A tryptophan on a helix, flanked at the binding site by leucines, a threonine and a lysine, marked the surface that a 113-residue nanobody was designed to recognize. The target was an SCP2 sterol-binding domain-containing protein from a Candidatus Helarchaeota archaeon, possibly just one domain of it. None of the binders was made or assayed, and all structures and binding effects are predictions.

Target sequence: MATVDDVINWVKTLADKINNQKANKEIIKKWIKKNYWGKIISWKMDGKGFFLIITRDGEAKFGTGDYPSPEVTMLISPDAFMELLKKDPYTGLKGMLTTNQLVIRGNLNEANKFLGAVKEILK

Starting nanobody: QVQLVESGGGLVQPGRSLRLSCAASGYDFSIHEVAWYRQAPGKQRELVASILGSSFTKYADSVKGRFTISRDNGKNTVYLQMNSLKPEDTAVYYCNVKLRDYWGQGTQVTVSS

Predicted starting complex, target first:
């Protein structure tokens, strides 16, 4: 069973791979598009909040706590999030919303796009 | 190019243990799902265990309680600890990085008295 700290470490490692590899930066920048300074994705997980900021230049910045007005917040358990990472983003998000394993605050399409970029980085 | 190398196989008696290693070069797979598969002669390759992150694991029913998958991101290596080995565990064991479809060449495990 995954813990919140396992997920946090996974997200931090993803951020490192983005920051240290030009190919990954180019993939994640597709999520940002030219018309934003950056985007923020946020999690609420077992009573803890954390977030990932992606700047326009593709730099990833991790933080703990709440971030005001992220593009999207995923309220999700550690195990459910790890399962979501194994699935097609659209199908996974829809299924978990339907089964109440996930609650979204903000823009669901931003979660879908972010996970799509993550999936491409993992390829 | 990514290269995966399995090691740790051998000939052992039933009830003994082996520890398999899957080490990668040219690619850091710390955030990837990595799986062990096995293939006995004349049979299809079957999933044995998988790991995503540090502790999100799945096991085939036939190995639950006997096998443990783990990873050491500092060494870019995934392990399969195989306890209480049975003749039915005899196979070539392969590691696989799921989303990249990278496979090693396999390591032979033979459990025989």
């Amino acid at each position: 069973m995954a813990t919140v700290d396992d997920v946090i470490n996974w997200v931090k490692t993803l951020a490192d791979k983005i920051n240290n590899q030009k190919a990954n930066k180019e993939i994640i920048k597709k999520w940002i598009k030219k018309n934003y300074w950056g985007k923020i994705i946020s999690w609420k997980m077992d009573g803890k909040g954390f977030f990932l900021i992606i700047t326009r230049d593709g730099e990833a910045k991790f933080g703990t706590g709440d971030y005001p007005s992220p593009e999207v917040t995923m309220l999700i358990s550690p195990d459910a999030f790890m399962e979501l990472l194994k699935k097609d983003p659209y199908t996974g998000l829809k299924g978990m919303l339907t089964t109440n394993q996930l609650v979204i605050r903000g823009n669901l399409n931003e979660a879908n796009k972010f996970l799509g970029a993550v999936k491409e980085i993992l390829k | 190019q990514v290269q995966l190398v399995e090691s740790g196989g051998g000939l052992v008696q039933p009830g003994r243990s082996l520890r398999l290693s899957c080490a990668a070069s040219g690619y850091d797979f710390s955030i990837h799902e990595v799986a062990w598969y096995r293939q006995a002669p004349g049979k299809q390759r079957e999933l044995v265990a998988s790991i995503l992150g540090s502790s999100f694991t799945k096991y085939a029913d036939s190995v639950k309680g006997r096998f443990t998958i783990s990873r050491d991101n500092g060494k870019n290596t995934v392990y399969l600890q195989m306890n209480s080995l049975k003749p039915e565990d005899t196979a070539v064991y392969y590691c696989n990085v799921k989303l990249r479809d990278y496979w090693g060449q396999g390591t032979q495990v033979t459990v025989s008295s």

Residues were numbered sequentially along each chain, not by an antibody scheme. The nanobody's CDR1 loop lay against target W10, its CDR2 spanned target D6 and the helix carrying M82 to K86, and its CDR3 reached the target's C-terminus. Each mutant was built from the best nanobody so far, called the reference, and compared with it.

Mutating F to H at position 56 probably impaired binding. This CDR2 phenylalanine had rested against target A2, D79, M82 and E83. Histidine lost touch with A2 but kept the others and hydrogen-bonded to both acids, while binder S55 gained a backbone bond to target M1. Polar bonds must compete with water, and in this sequence they may not have repaid the loss of a hydrophobic ring. The starting design remained the reference.

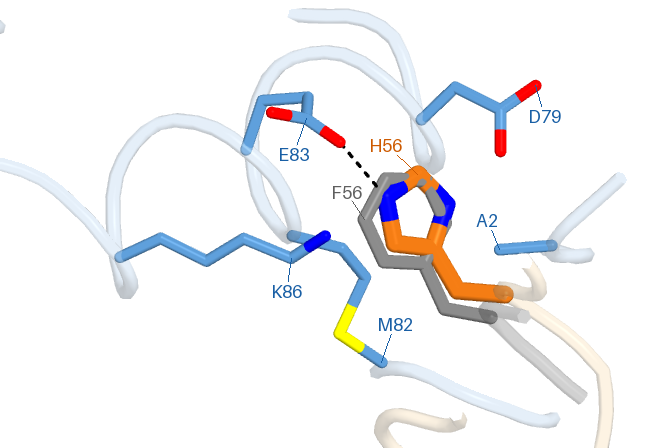
F to H at position 56 beside target A2, D79, M82, E83 and K86, with the old side chain gray, the new one orange and target residues blue. These views use one predicted model apiece and draw its polar contacts as dashes; the text goes by what most predictions agree on, which may be fewer bonds.

Given I to L at position 31 and H to D at position 32, the model expected greatly diminished binding. Binder I31 had nestled among target W10, T13, L14, K17 and L122, while binder H32 lay against L122 and hydrogen-bonded to its backbone. The mutant could not be placed reliably on the target. Leucine branches differently from isoleucine, and aspartate brings a charge to a nonpolar neighbor, so either could have spoiled the fit.

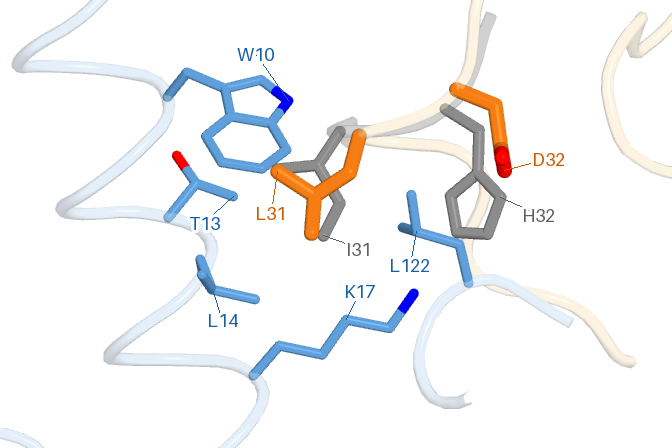
I to L at position 31 and H to D at position 32, with target W10, T13, L14, K17 and L122.

It seemed from the prediction that S to V at position 55 with R to F at position 100 was highly unfavorable to binding. Binder S55, in CDR2, had hydrogen-bonded to target D6, and binder R100, in CDR3, to the backbone of target K123. Neither new side chain can form such a bond. No dependable complex emerged, and the two effects could not be separated.

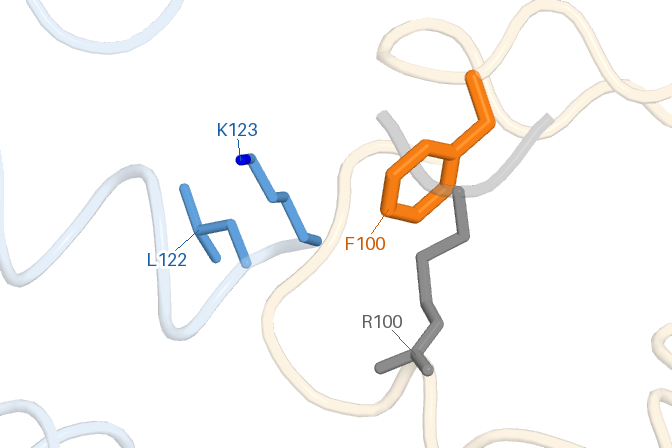
R to F at position 100, with target L122 and K123.

Applied to this binder, D to N at position 28 with S to E at position 55 was predicted to be very detrimental. The first mutation removed a CDR1 negative charge near target K17, to which binder D28 bonded through a backbone contact. The second replaced the small hydroxyl partner of target D6 with a longer acid. The mutant's position was too uncertain to show which mattered.

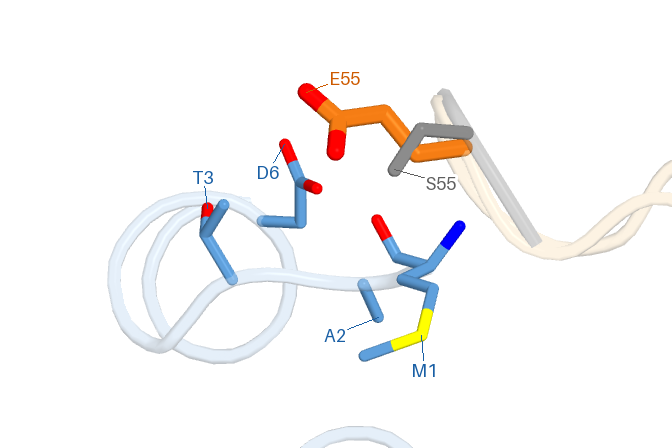
S to E at position 55 near target M1, A2, T3 and D6, with the mutant laid onto the reference pose.

The mutant with D to G at position 28 and S to N at position 54 was computed to be a much weaker binder than the reference. Glycine removed the acid near target K17 and may have loosened CDR1. Asparagine could in principle have kept binder S54's hydrogen bond to target D6, but with a different reach. Without a trustworthy arrangement of the chains, both ideas stayed conjectural.

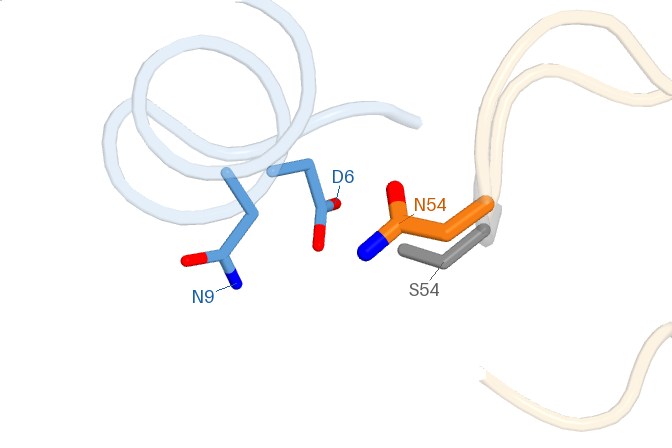
S to N at position 54 near target D6 and N9, with the mutant superimposed on the reference pose.

In this binder, Y to I at position 27 with K to R at position 58 sharply reduced predicted binding. Binder Y27 only grazed target L122, though an aromatic residue there often supports the shape of CDR1. Binder K58 formed a salt bridge with target E83, which arginine might have been expected to preserve. The mutant found no clear placement, and the old contacts did little to explain why.

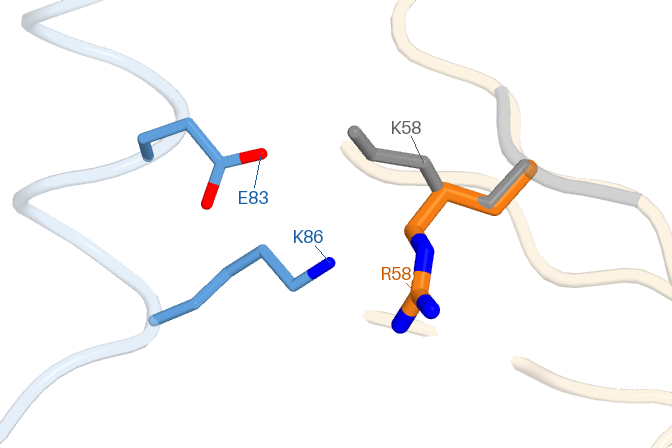
K to R at position 58 near target E83 and K86, with the mutant overlaid on the reference pose.

Mutating S to E at position 55, by itself, probably impaired binding severely. The hydroxyl that had bonded to target D6 was gone, and the model could not settle on a complex, leaving no new contacts to reveal the cause. In this background the glutamate alone sufficed for a large loss, so the earlier mutant containing it said little about N28.

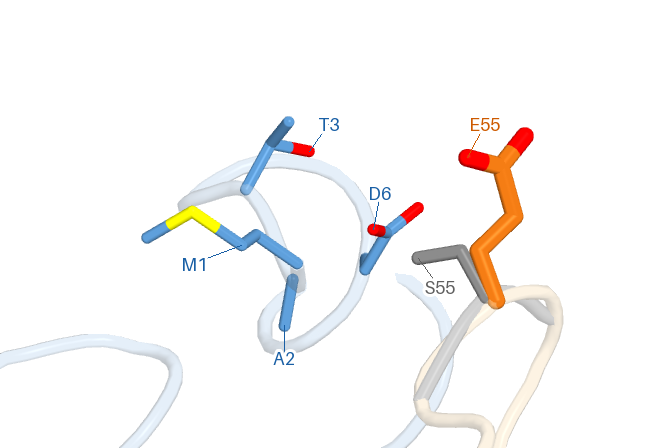
S to E at position 55, with target M1, A2, T3 and D6.

Given D to E at position 28 and K to Y at position 58, the model expected essentially unaltered binding. Binder E28 kept the backbone bond to target K17 and added a salt bridge with it. Binder Y58 gave up the bridge to target E83 and made no lasting contact, while binder R100 came to rest on target L122. Gain and loss may have cancelled, or both may have been minor. The starting design was still the reference.

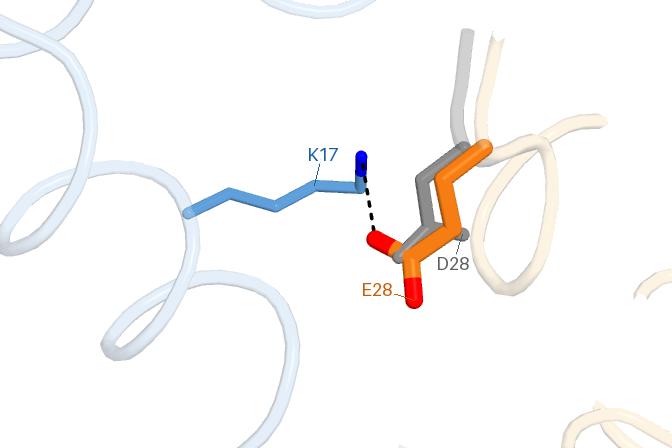
D to E at position 28, with target K17.

It seemed from the model that S to H at position 54 with L to K at position 99 was favorable to binding. Position 54 still hydrogen-bonded to target D6, now through a backbone contact. In CDR3, binder L99 had leaned on target K119 and L122, and lysine kept only L122, which its long hydrocarbon stem could suit. These contacts did not account for the gain or assign it to either mutation. Both were carried into the new reference, in which binder S55 bonded to target M1 as well as D6.

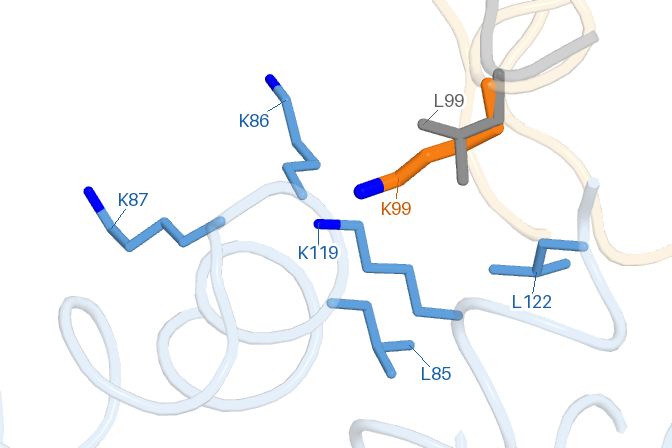
L to K at position 99, with target L85, K86, K87, K119 and L122.

Applied to this reference, I to E at position 31 with S to F at position 55 was predicted to be strongly detrimental to binding. Glutamate put a charge where isoleucine had met target W10, L14 and L122, and burying a charge is usually costly. Phenylalanine put a bulky ring in place of the serine bonded to target M1 and D6. Either might explain why no credible complex was found.

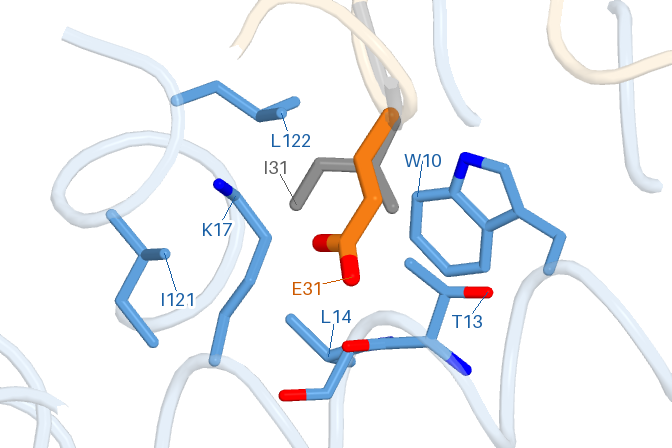
I to E at position 31 among target W10, T13, L14, K17, I121 and L122, with the mutant laid onto the reference pose.

The mutant with R to S at position 100, set against the reference, was a stronger predicted binder. Arginine had lain along target K123 and bonded to its backbone, whereas serine bonded to the backbone of target L122. Binder K99 also gained contact with target K86, including a hydrogen bond to its backbone. A small, neutral side chain may have let CDR3 settle better at this lysine-rich edge. This mutant became the reference.

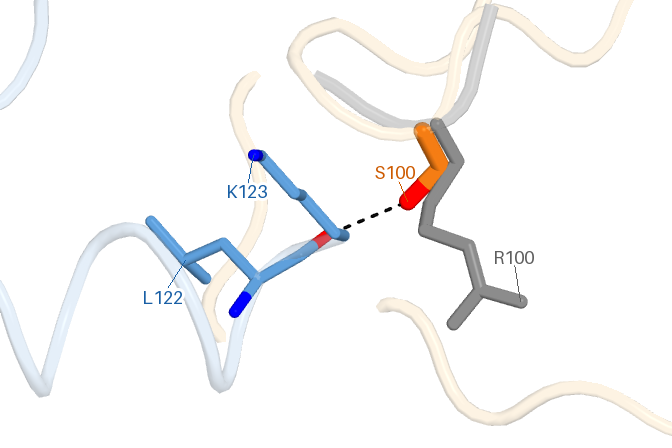
R to S at position 100, with target L122 and K123.

In this binder, S to P at both positions 30 and 55 greatly reduced predicted binding. Binder S30 had merely brushed target T13 and K17, but binder S55 was hydrogen-bonded to target D6 and, backbone to backbone, to M1. Proline lacks an amide hydrogen and restricts the chain, so it could have distorted either loop. The mutant's placement was unreliable.

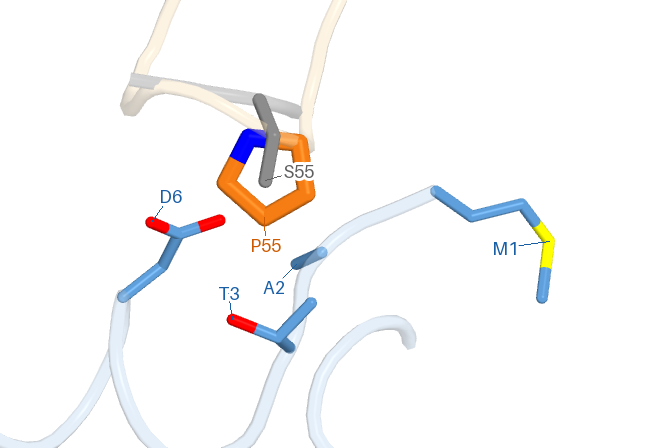
S to P at position 55 near target M1, A2, T3 and D6, with the mutant superimposed on the reference pose.

Mutating S to R at position 55 and K to R at position 58 probably impaired binding considerably. Binder R55 formed a salt bridge with target D6 but lost serine's bonds to M1. Binder K58 had only skimmed target E83 and K86 in this reference, and arginine brought its positive charge close to K86. Binder K99 also stopped resting against K86. The new salt bridge apparently could not offset the lost contacts and the likely repulsion.

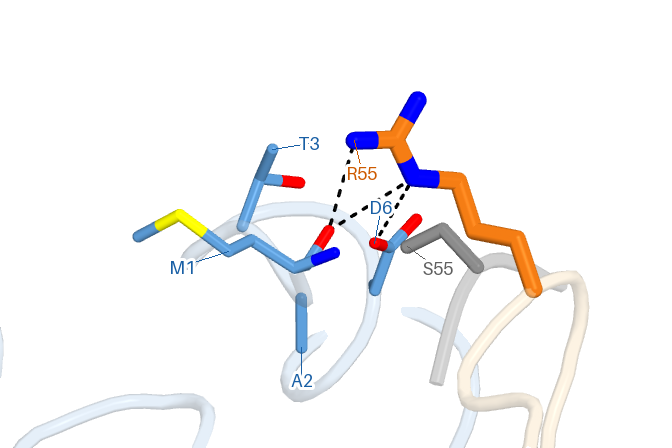
S to R at position 55, with target M1, A2, T3 and D6.

Given E to Q at position 33 and S to G at position 55, the model expected much diminished binding and offered no convincing complex. Binder E33, in CDR1, had formed a salt bridge with target K86, which neutral glutamine cannot do. Glycine removed the hydroxyl near target M1 and D6 and may have made CDR2 more flexible. Neither mutation could be singled out.

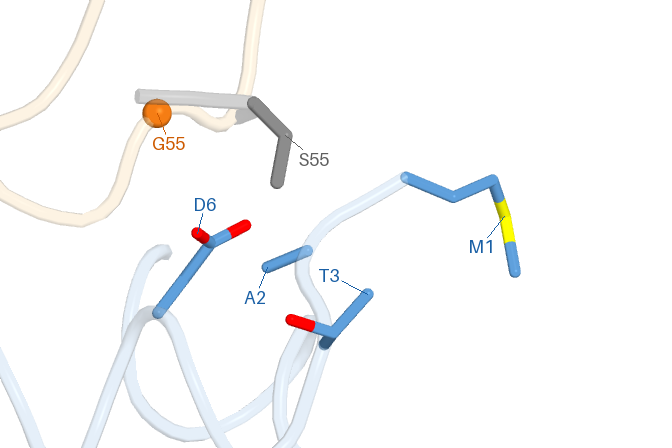
S to G at position 55 near target M1, A2, T3 and D6, with the mutant overlaid on the reference pose.

It seemed that I to F at position 31 with K to F at position 99 was very unfavorable to predicted binding. A ring may have been too large for isoleucine's niche beside target W10 and L14, and binder F99 had no amino group to offer the backbone of target K86. The mutant's orientation was left unresolved, so these remained inferences.

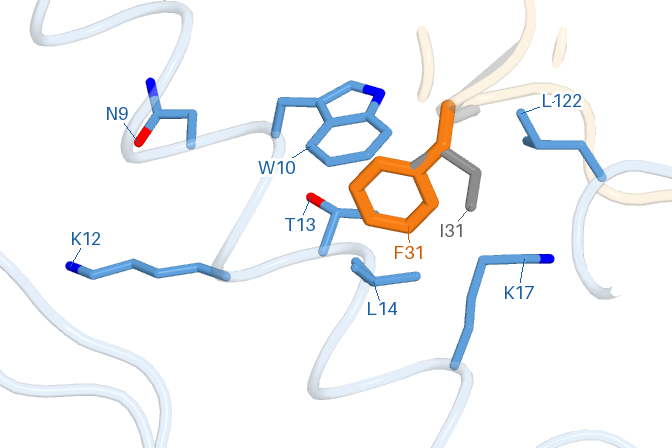
I to F at position 31, with target N9, W10, K12, T13, L14, K17 and L122.

Applied to this binder, D to L at position 28 with S to D at position 30 was predicted to be highly detrimental. In this reference, binder D28 formed a salt bridge with target K17. The mutations moved the acid to a position that had scarcely met target T13 and K17, leaving a hydrophobic group in its place. No firm binding geometry emerged, suggesting that the relocated charge was no substitute, or was itself disruptive.

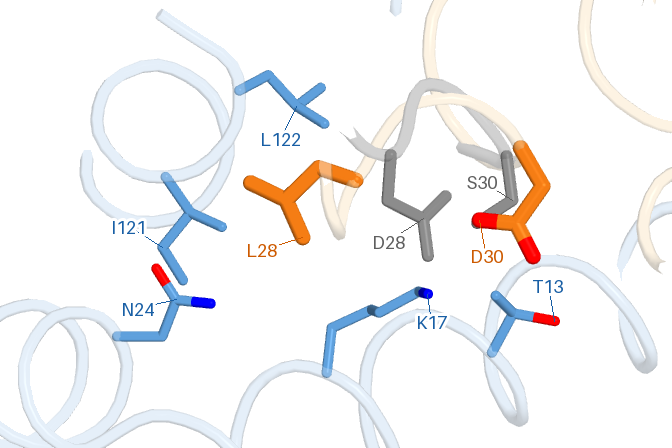
D to L at position 28 and S to D at position 30, with target T13, K17, N24, I121 and L122.

The mutant with S to E at position 55 and F to H at position 56 was computed to be a stronger binder than the reference. Binder E55 kept the backbone pairing with target M1, lay along A2, T3 and D6, and hydrogen-bonded to the side chain and backbone of T3. It also made a backbone bond with D6, despite the closeness of their negative charges. Binder H56 bonded to target D79 and E83 while still covering M82. Elsewhere, binder H54 gained hydrogen bonding to target D6, and binder K58 recovered its salt bridge with target E83. This wider network plausibly outweighed the repulsion. Each mutation had lowered predicted binding when made alone in the starting design, so their value probably depended on each other, on the mutations adopted since, or on both. Both were kept.

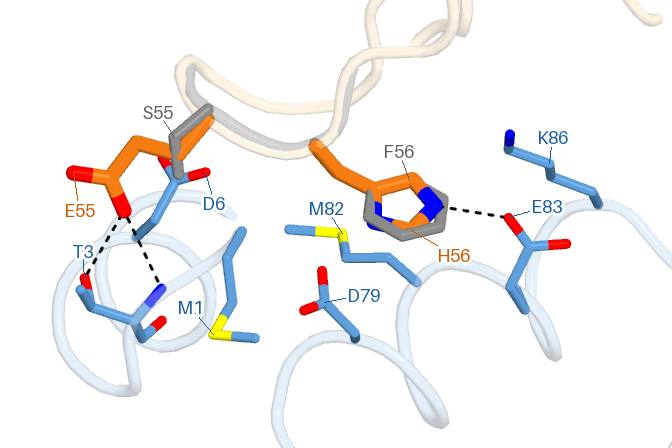
S to E at position 55 and F to H at position 56, with target M1, T3, D6, D79, M82, E83 and K86.

That mutant, carrying H54, E55, H56, K99 and S100, was the best design overall. It was predicted to bind far better than the starting nanobody, with a confidently modelled interface.

Final nanobody: QVQLVESGGGLVQPGRSLRLSCAASGYDFSIHEVAWYRQAPGKQRELVASILGHEHTKYADSVKGRFTISRDNGKNTVYLQMNSLKPEDTAVYYCNVKKSDYWGQGTQVTVSS

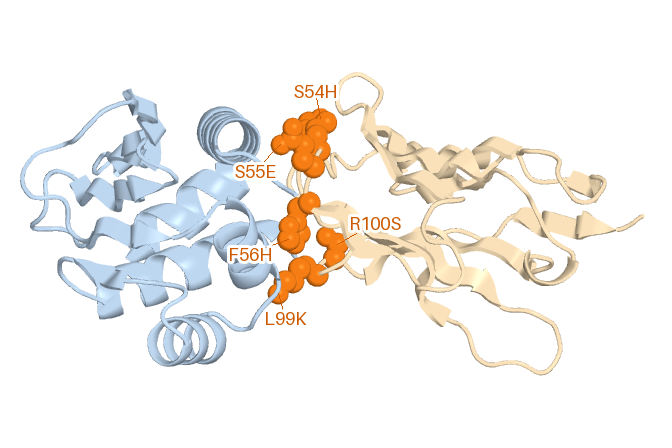
The final complex, with the target pale blue, the nanobody pale orange and the side chains that differ from the start as orange spheres.

The predictions favored a binder with two hydrophobic anchors: I31 against target W10, L14 and L122, and L52, never mutated, against target M82 and L85. Around them they favored an acid at position 28 near target K17, H32 on target L122, and E33 paired with target K86. In CDR2 they favored H54, E55 and H56 as a set, hydrogen-bonding to the target's N-terminal residues, D6, D79 and E83. In CDR3 they favored K99 and a small polar residue at position 100, both bonded to target backbone.

The predictions argued against replacing I31, removing the acids at positions 28 and 33, placing arginine at position 58 near target K86, or adding proline or phenylalanine at the loop positions tried, although all of that evidence came from double mutants. Position 55 called for the most care: serine served in the earlier designs, and glutamate was favored only alongside the other adopted mutations.